# Side-chain swaps in a minibinder against a Mesorhizobium single-stranded DNA-binding protein

The binder covers a patch of β-strands on the target, where aromatic and aliphatic side chains sit among polar ones, along with the proline-containing loop that follows. The target is a single-stranded DNA-binding protein from an unclassified Mesorhizobium, and the binder is a 78-residue miniprotein.

Target sequence: MKSVNRVTIHGNVSSVAPFDKSTRVNIATARSWRAEQGHPKEASDWIQATIPEEKQAAWLGEDAKPGDVVFLEGRISNNSFKRHGETVYTTDLIASTFNAFPKPQSCSMRGPLSWRRHPEPWSA

Starting binder: GTLYMNDNGFVIRPKDEEKPLFYFEIKKYVSEDGLSESSRIRISLMIELLREYAKEYPEIKKELELGIRYLEKILAEN

Co-folded model of the target and the binder:
Amino acid sequence: MKSVNRVTIHGNVSSVAPFDKSTRVNIATARSWRAEQGHPKEASDWIQATIPEEKQAAWLGEDAKPGDVVFLEGRISNNSFKRHGETVYTTDLIASTFNAFPKPQSCSMRGPLSWRRHPEPWSA
Amino acid sequence: GTLYMNDNGFVIRPKDEEKPLFYFEIKKYVSEDGLSESSRIRISLMIELLREYAKEYPEIKKELELGIRYLEKILAEN
């Protein structure tokens, strides 16, 4: 039987934390519904995702900033590492695809250096 | 140019900016097995994003609408 391990996120960047071999992106998603009295209600969930260097480096870094619209697909993975001789266990969302675009109603401009880090994938 | 488009995807840049406003690479979404349901949803959301950009950037509205047409073709053909 075929296994499935997939998460799809559409939301907004809350924060971006670069590391040596990866980038961590915190993504806000919104839920809305009507309460029992008919009042509109809204809540947010913050989901951390890991963007591995080998898959997403060309699209990451300076392009992903707070507020950006995010389209992400990935998998859940249990990982571990040593810190001060102690094994630390984590559960991570590992992105297989990631795109971030400026939030509408925002006119964001980047300098030439931003372009040189994120070339067009098929023209270079 | 504000729009660069071929069989592999498209890129939209307002004016002479180096960073694109939007880009789409077909092979990220369409495989040999076609277009997954999650990819259909993402492409539909991208179409809505481009419609919002068309309101915000009237000077590249034609380019944005061409991008929308491209994505609509992908949905229709897969």

All structures and outcomes here come from computation, not from experiment. Each mutant is compared with the reference, meaning the best design so far, and every swap is in the binder.

## 1. E17K

Loop residue E17 only grazes target M109. After E17K, the predicted affinity for the target is much lower. The mutant has no reliable modelled pose, and so faint a contact does not explain the drop. E17 stays.

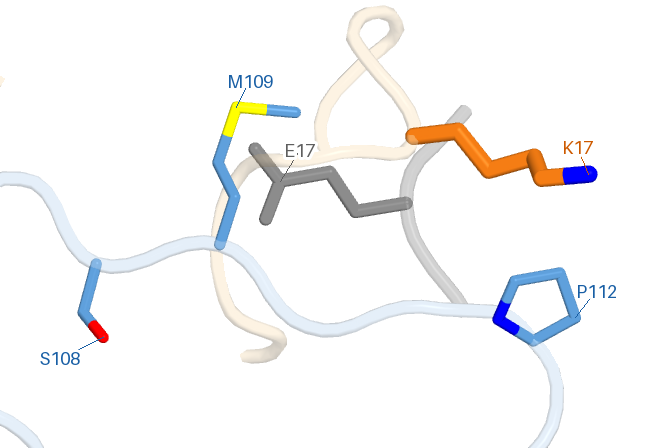
E17K overlaid on the reference pose, with the old side chain gray, the new one orange and target S108, M109 and P112 blue. Throughout, dashed lines are the polar contacts of just the one model drawn; the discussion ignores those that don't recur across predictions.

## 2. E18A

E18, in the same loop, rests against target W115. For binding to the target, E18A is predicted to be very harmful. No dependable complex emerges, possibly because alanine is too short to reach the tryptophan ring. The swap is dropped.

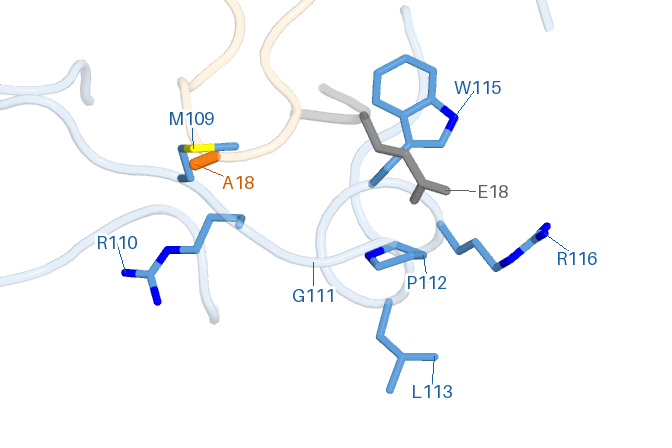
E18A overlaid on the reference pose, near target P112, W115 and R116.

## 3. E18T

Here E18, the neighbor of target W115, becomes a small, polar threonine. The computed effect is a far looser hold, so glutamate stays. The binder cannot be placed with confidence. Taken with the alanine result, this suggests that the position needs glutamate's length, its charge or both.

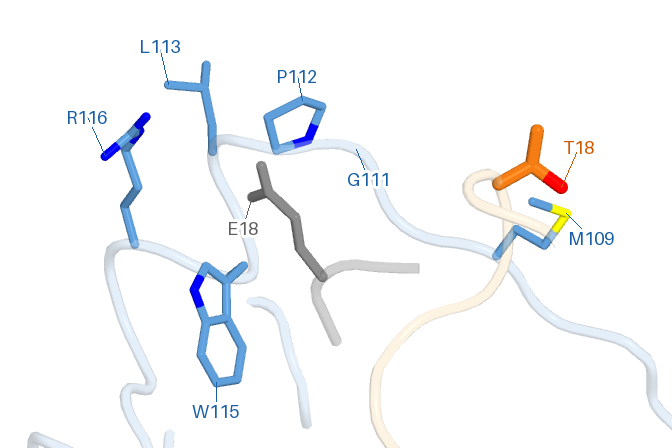
E18T overlaid on the reference pose, near target M109, L113 and W115.

## 4. F22S

F22, on the binder's third strand, lies against target F101. As far as predicted binding goes, F22S is strongly detrimental, and it is not kept. The pose becomes uncertain, probably because a small hydroxyl side chain cannot replace the nonpolar contact between aromatic rings.

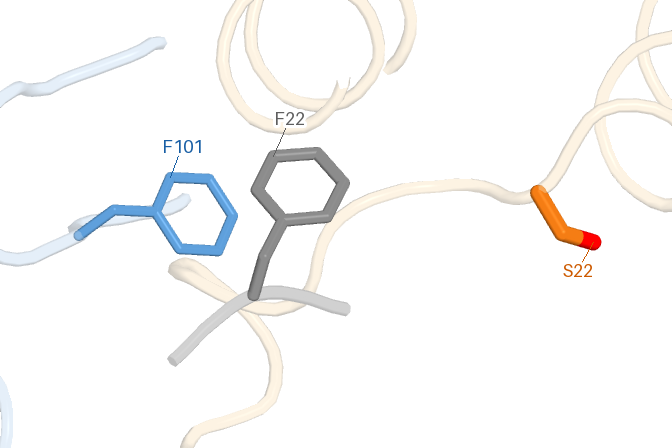
F22S overlaid on the reference pose, beside target F101.

## 5. R13V

Loop residue R13 leans on target W115. In the model, R13V seems to diminish affinity, so the reference stands. Valine finds no lasting partner, the binder shifts, and binder R42 loses touch with target T8. A short, branched side chain may lack the reach or charge this loop position needs.

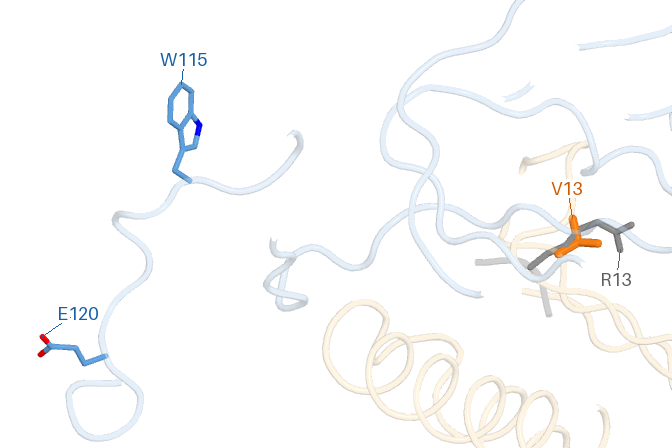
R13V with target W115 and E120.

## 6. V11G

V11, on the second strand, touches target W122. After V11G, the expected affinity is far lower, and valine stays. No clear binding mode is found. Glycine removes the nonpolar side chain and favors strands poorly, so both the contact and the binder's fold may suffer.

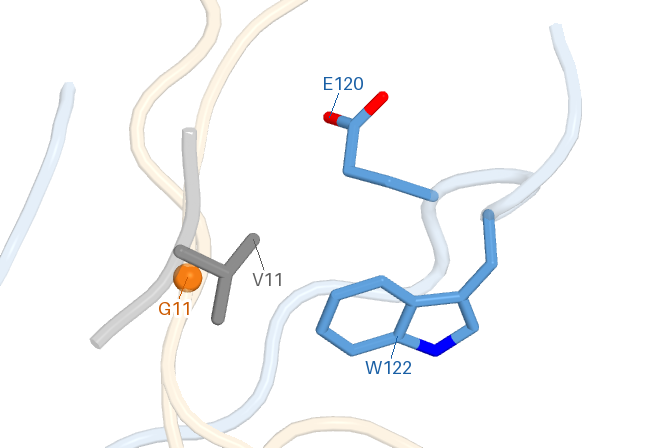
V11G with target E120 and W122.

## 7. L49V

L49, on the binder's helix, nestles among target V69, F71, F101 and P104. For modelled binding, L49V is very harmful and is discarded. The resulting pose is unreliable. Valine is still hydrophobic, but it is probably too short to fill this site, and its branching suits a helix less well.

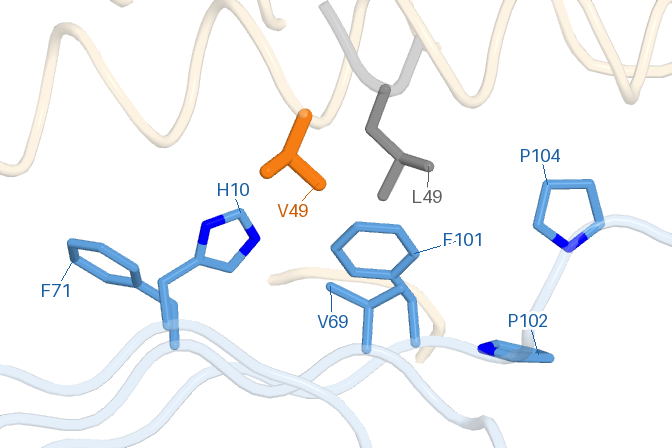
L49V among target V69, F71, F101 and P104.

## 8. K19R

The swap puts arginine at loop residue K19, which contacts target D63. The predicted hold on the target is tighter, and this mutant becomes the reference.

R19 forms a salt bridge with target D68, hydrogen-bonds to the backbone of target A100 and lies against target F101 and P102. The binder shifts, and its R42 gives up a hydrogen bond to target N99. The gain likely comes from arginine's flat guanidinium group, which can engage a carboxylate and a backbone carbonyl together while resting on nonpolar surface.

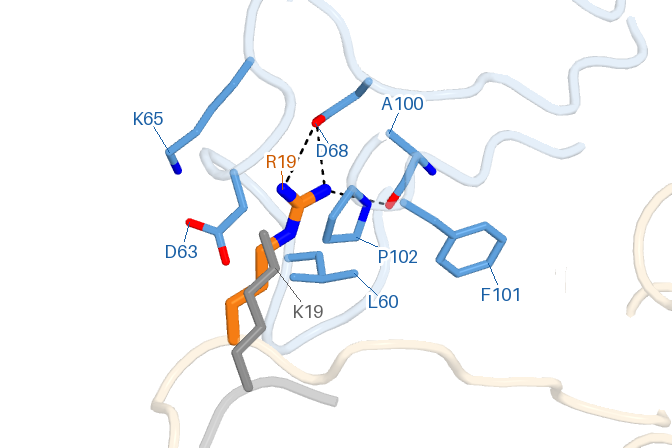
K19R with target D63, D68, A100, F101 and P102.

## 9. E56D

Helix residue E56 touches target P104 and Q105 and hydrogen-bonds to the Q105 backbone. As far as computed binding goes, E56D is about neutral, so it is not adopted.

Aspartate leaves target P104, keeps Q105 and adds hydrogen bonds to target S106. The pose moves, and binder R42 trades its contact with target T8 and its salt bridge with E73 for hydrogen bonds to target N99 and the F71 backbone. Gains and losses may cancel.

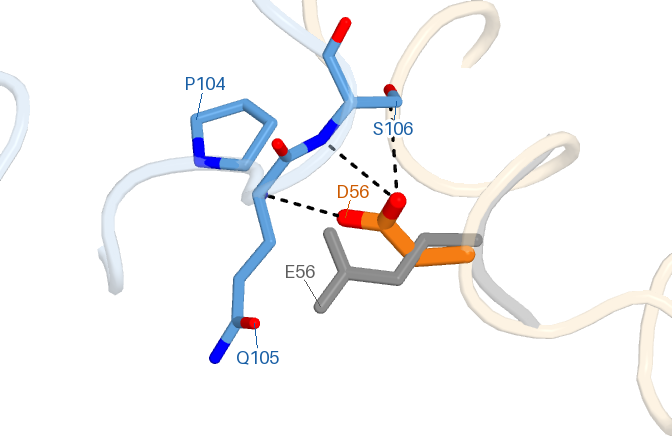
E56D with target P104, Q105 and S106.

## 10. K28Q

Loop residue K28 only brushes target K55, Q56, A57 and T97. K28Q seems to leave predicted affinity essentially intact, and the reference keeps lysine. Glutamine settles against target T97 and hydrogen-bonds to N99, a bond that may do little more than replace one with water.

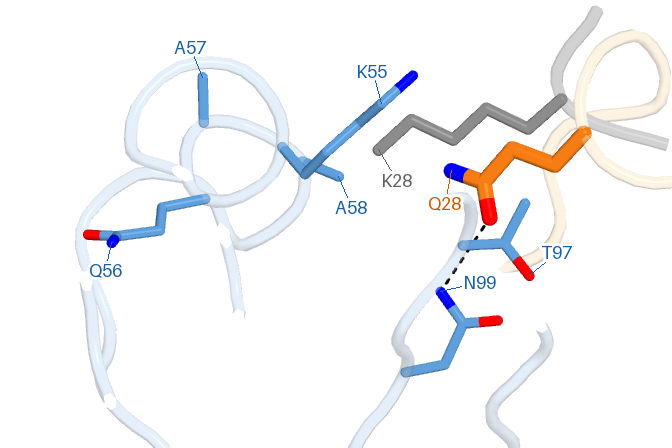
K28Q near target K55, A57, T97 and N99.

## 11. L49E

L49 occupies the patch formed by target V69, F71, F101 and P104. After L49E, the modelled affinity is much lower, and leucine stays. No convincing pose remains, presumably because burying a carboxylate among nonpolar groups is costly. With the valine result, this suggests that both size and hydrophobicity matter.

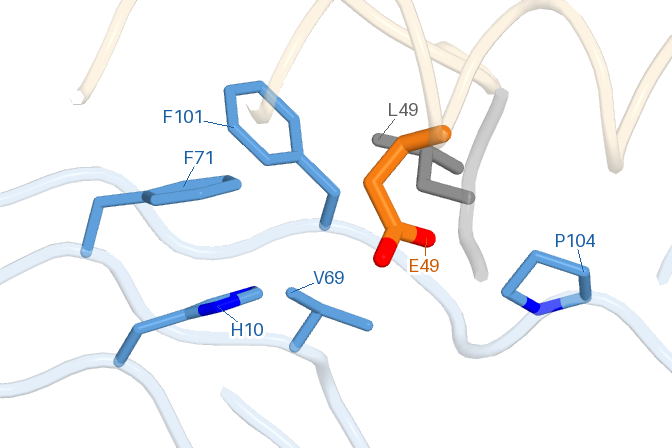
L49E among target V69, F71, F101 and P104.

## 12. Y53L

Helix residue Y53 hydrogen-bonds to the backbone of target P102 and rests on target P104. For binding to the target, Y53L is computed to be very harmful and is rejected. The binder's placement becomes doubtful. Leucine has neither a hydroxyl nor a ring to lay against proline, and either loss could matter.

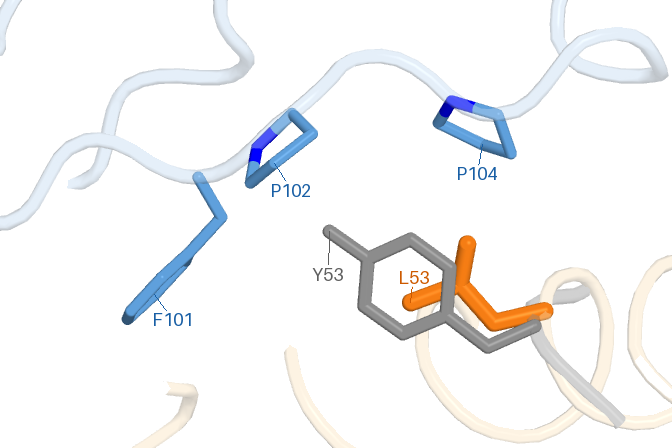
Y53L overlaid on the reference pose, near target F101, P102 and P104.

## 13. R13K

Lysine replaces R13, which in the current reference only skims target W59. The predicted hold is neither clearly tighter nor looser, so arginine stays. Lysine makes no persistent target contact, and binder Y23 loses its hydrogen bond to target N99. A long, positive side chain may be enough here, although valine was tested in a different reference.

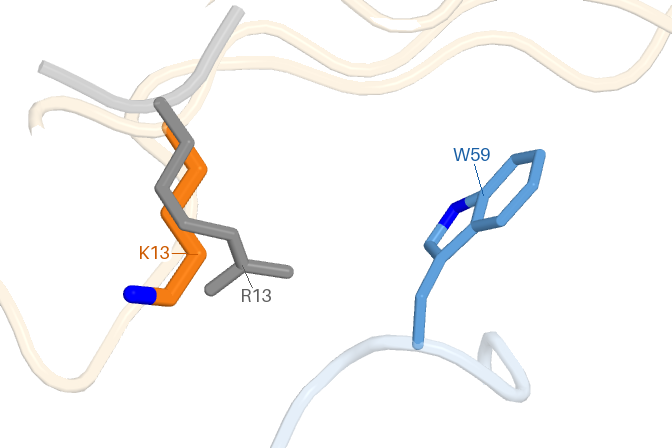
R13K beside target W59.

## 14. M46F

M46, on the helix, presses against target F71. As far as expected binding goes, M46F is severely detrimental, and methionine stays. The model gives no trustworthy complex. A rigid ring may crowd a space that flexible methionine can adapt to, even though the partner is aromatic.

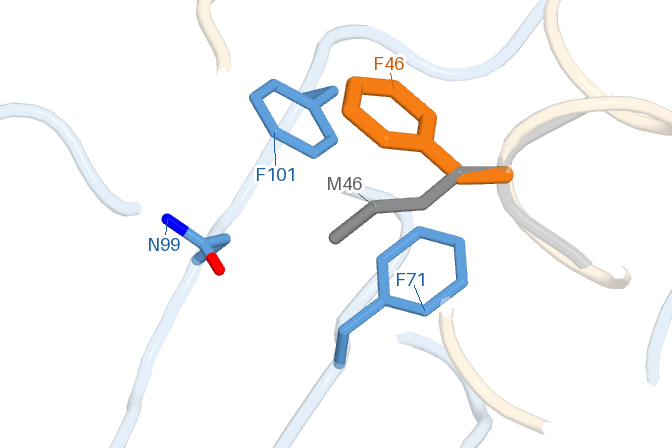
M46F overlaid on the reference pose, near target F71, N99 and F101.

## 15. Y53W

Y53, which contacts target P104 and the P102 backbone, now gets a larger ring. Y53W seems to diminish predicted affinity sharply and is dropped. There is no well-defined pose. Aromaticity alone appears insufficient, perhaps because tryptophan is bulkier and holds its hydrogen-bond donor in a different place.

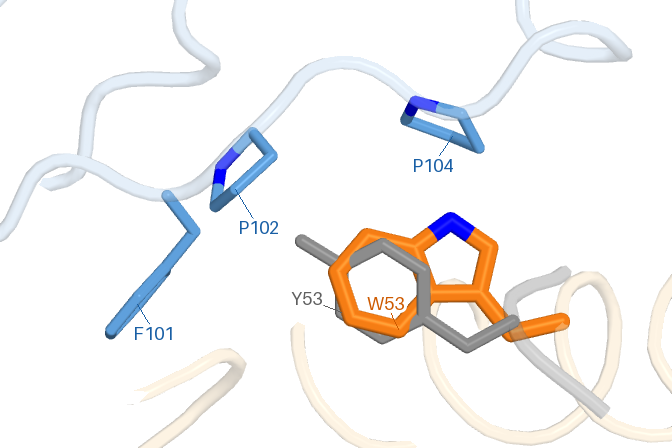
Y53W overlaid on the reference pose, near target F101, P102 and P104.

## 16. V11A

In this reference, strand residue V11 sits against target W59. After V11A, the computed affinity is lower, so valine remains. Alanine still touches W59 but probably covers less of it and supports the strand less well. That fits the larger loss with glycine, though the target partner differed there.

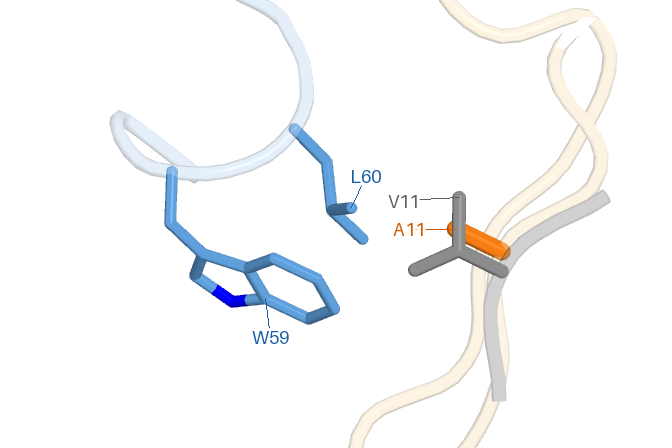
V11A with target W59 and L60.

## 17. Y53M

Methionine replaces the Y53 ring that meets target P104 and bonds to the P102 backbone. For predicted binding, Y53M is very harmful, and tyrosine stays. The pose is unresolved. Like leucine and tryptophan, methionine cannot present a hydroxyl at the tip of a flat ring, which may be what this target loop requires.

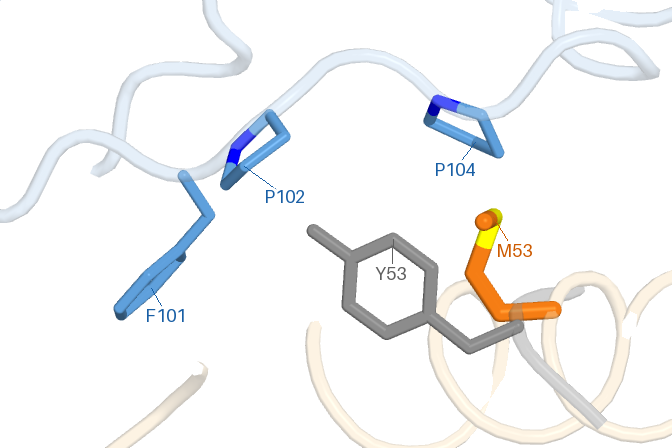
Y53M overlaid on the reference pose, near target F101, P102 and P104.

## 18. R42L

Helix residue R42 lies across target T8, F71 and E73 and forms a salt bridge with E73. As far as modelled binding goes, R42L is beneficial, and it joins K19R in the reference.

Leucine keeps the contacts with target T8 and F71 without the salt bridge. The binder shifts, bringing its S38 against target R6. Leucine plausibly supplies the useful nonpolar contact at a lower cost in desolvation and lost flexibility. Removing a positive charge near target R6 may also help.

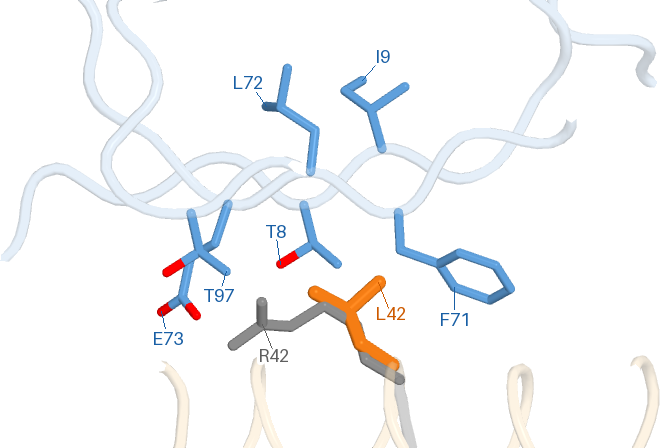
R42L with target T8, F71, E73 and T97.

## 19. E56D

With L42 in place, E56 still touches target P104 and Q105 and bonds to the Q105 backbone. E56D seems to leave computed affinity about intact, so glutamate stays. Aspartate keeps those contacts and adds hydrogen bonds to target S106, which binder E52 now also bonds to, while binder S38 loses target R6. Extra bonds to a presumably mobile loop appear to be worth little.

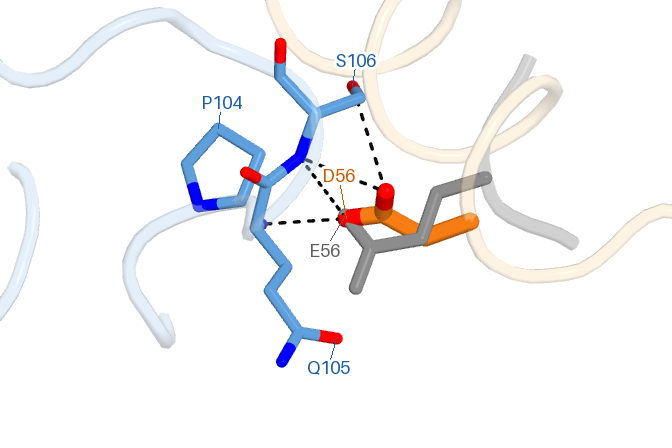
E56D with target P104, Q105 and S106.

## The best design and what this target wants

The best design carries K19R and R42L. It is predicted to bind far better than the start, and its interface is modelled with confidence.

Final binder: GTLYMNDNGFVIRPKDEERPLFYFEIKKYVSEDGLSESSRILISLMIELLREYAKEYPEIKKELELGIRYLEKILAEN

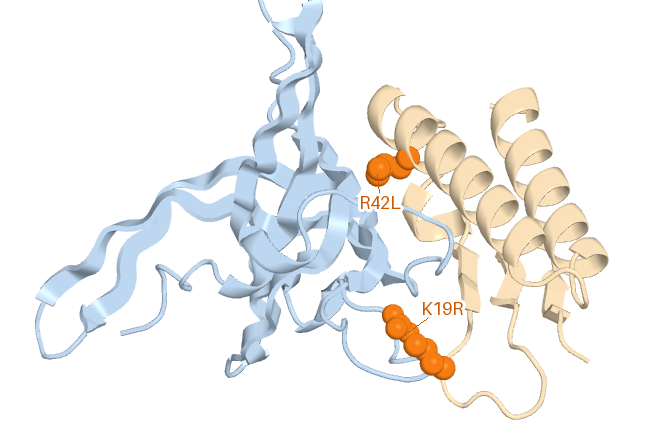
The whole final complex, with the target pale blue, the binder pale orange and the K19R and R42L side chains as orange spheres.

The predictions favor a nonpolar helix face over target F71, made of binder L42, L45, M46 and L49. Fit appears to count as much as hydrophobicity. Leucine beats arginine at 42 despite the lost salt bridge, but phenylalanine at 46 and valine or glutamate at 49 are best avoided.

Around target F101, P102 and P104, the predictions favor phenylalanine at binder position 22 and tyrosine at 53, where leucine, methionine and tryptophan all fare badly. They favor arginine at 19, where it can reach target D68 and the A100 backbone.

Elsewhere in the binder, they favor keeping E17 and E18 and not shrinking V11 or R13, even though these lie outside the main final contacts. Lysine at 13 is tolerated, and extra hydrogen bonds from positions 28 and 56 bring no clear predicted gain.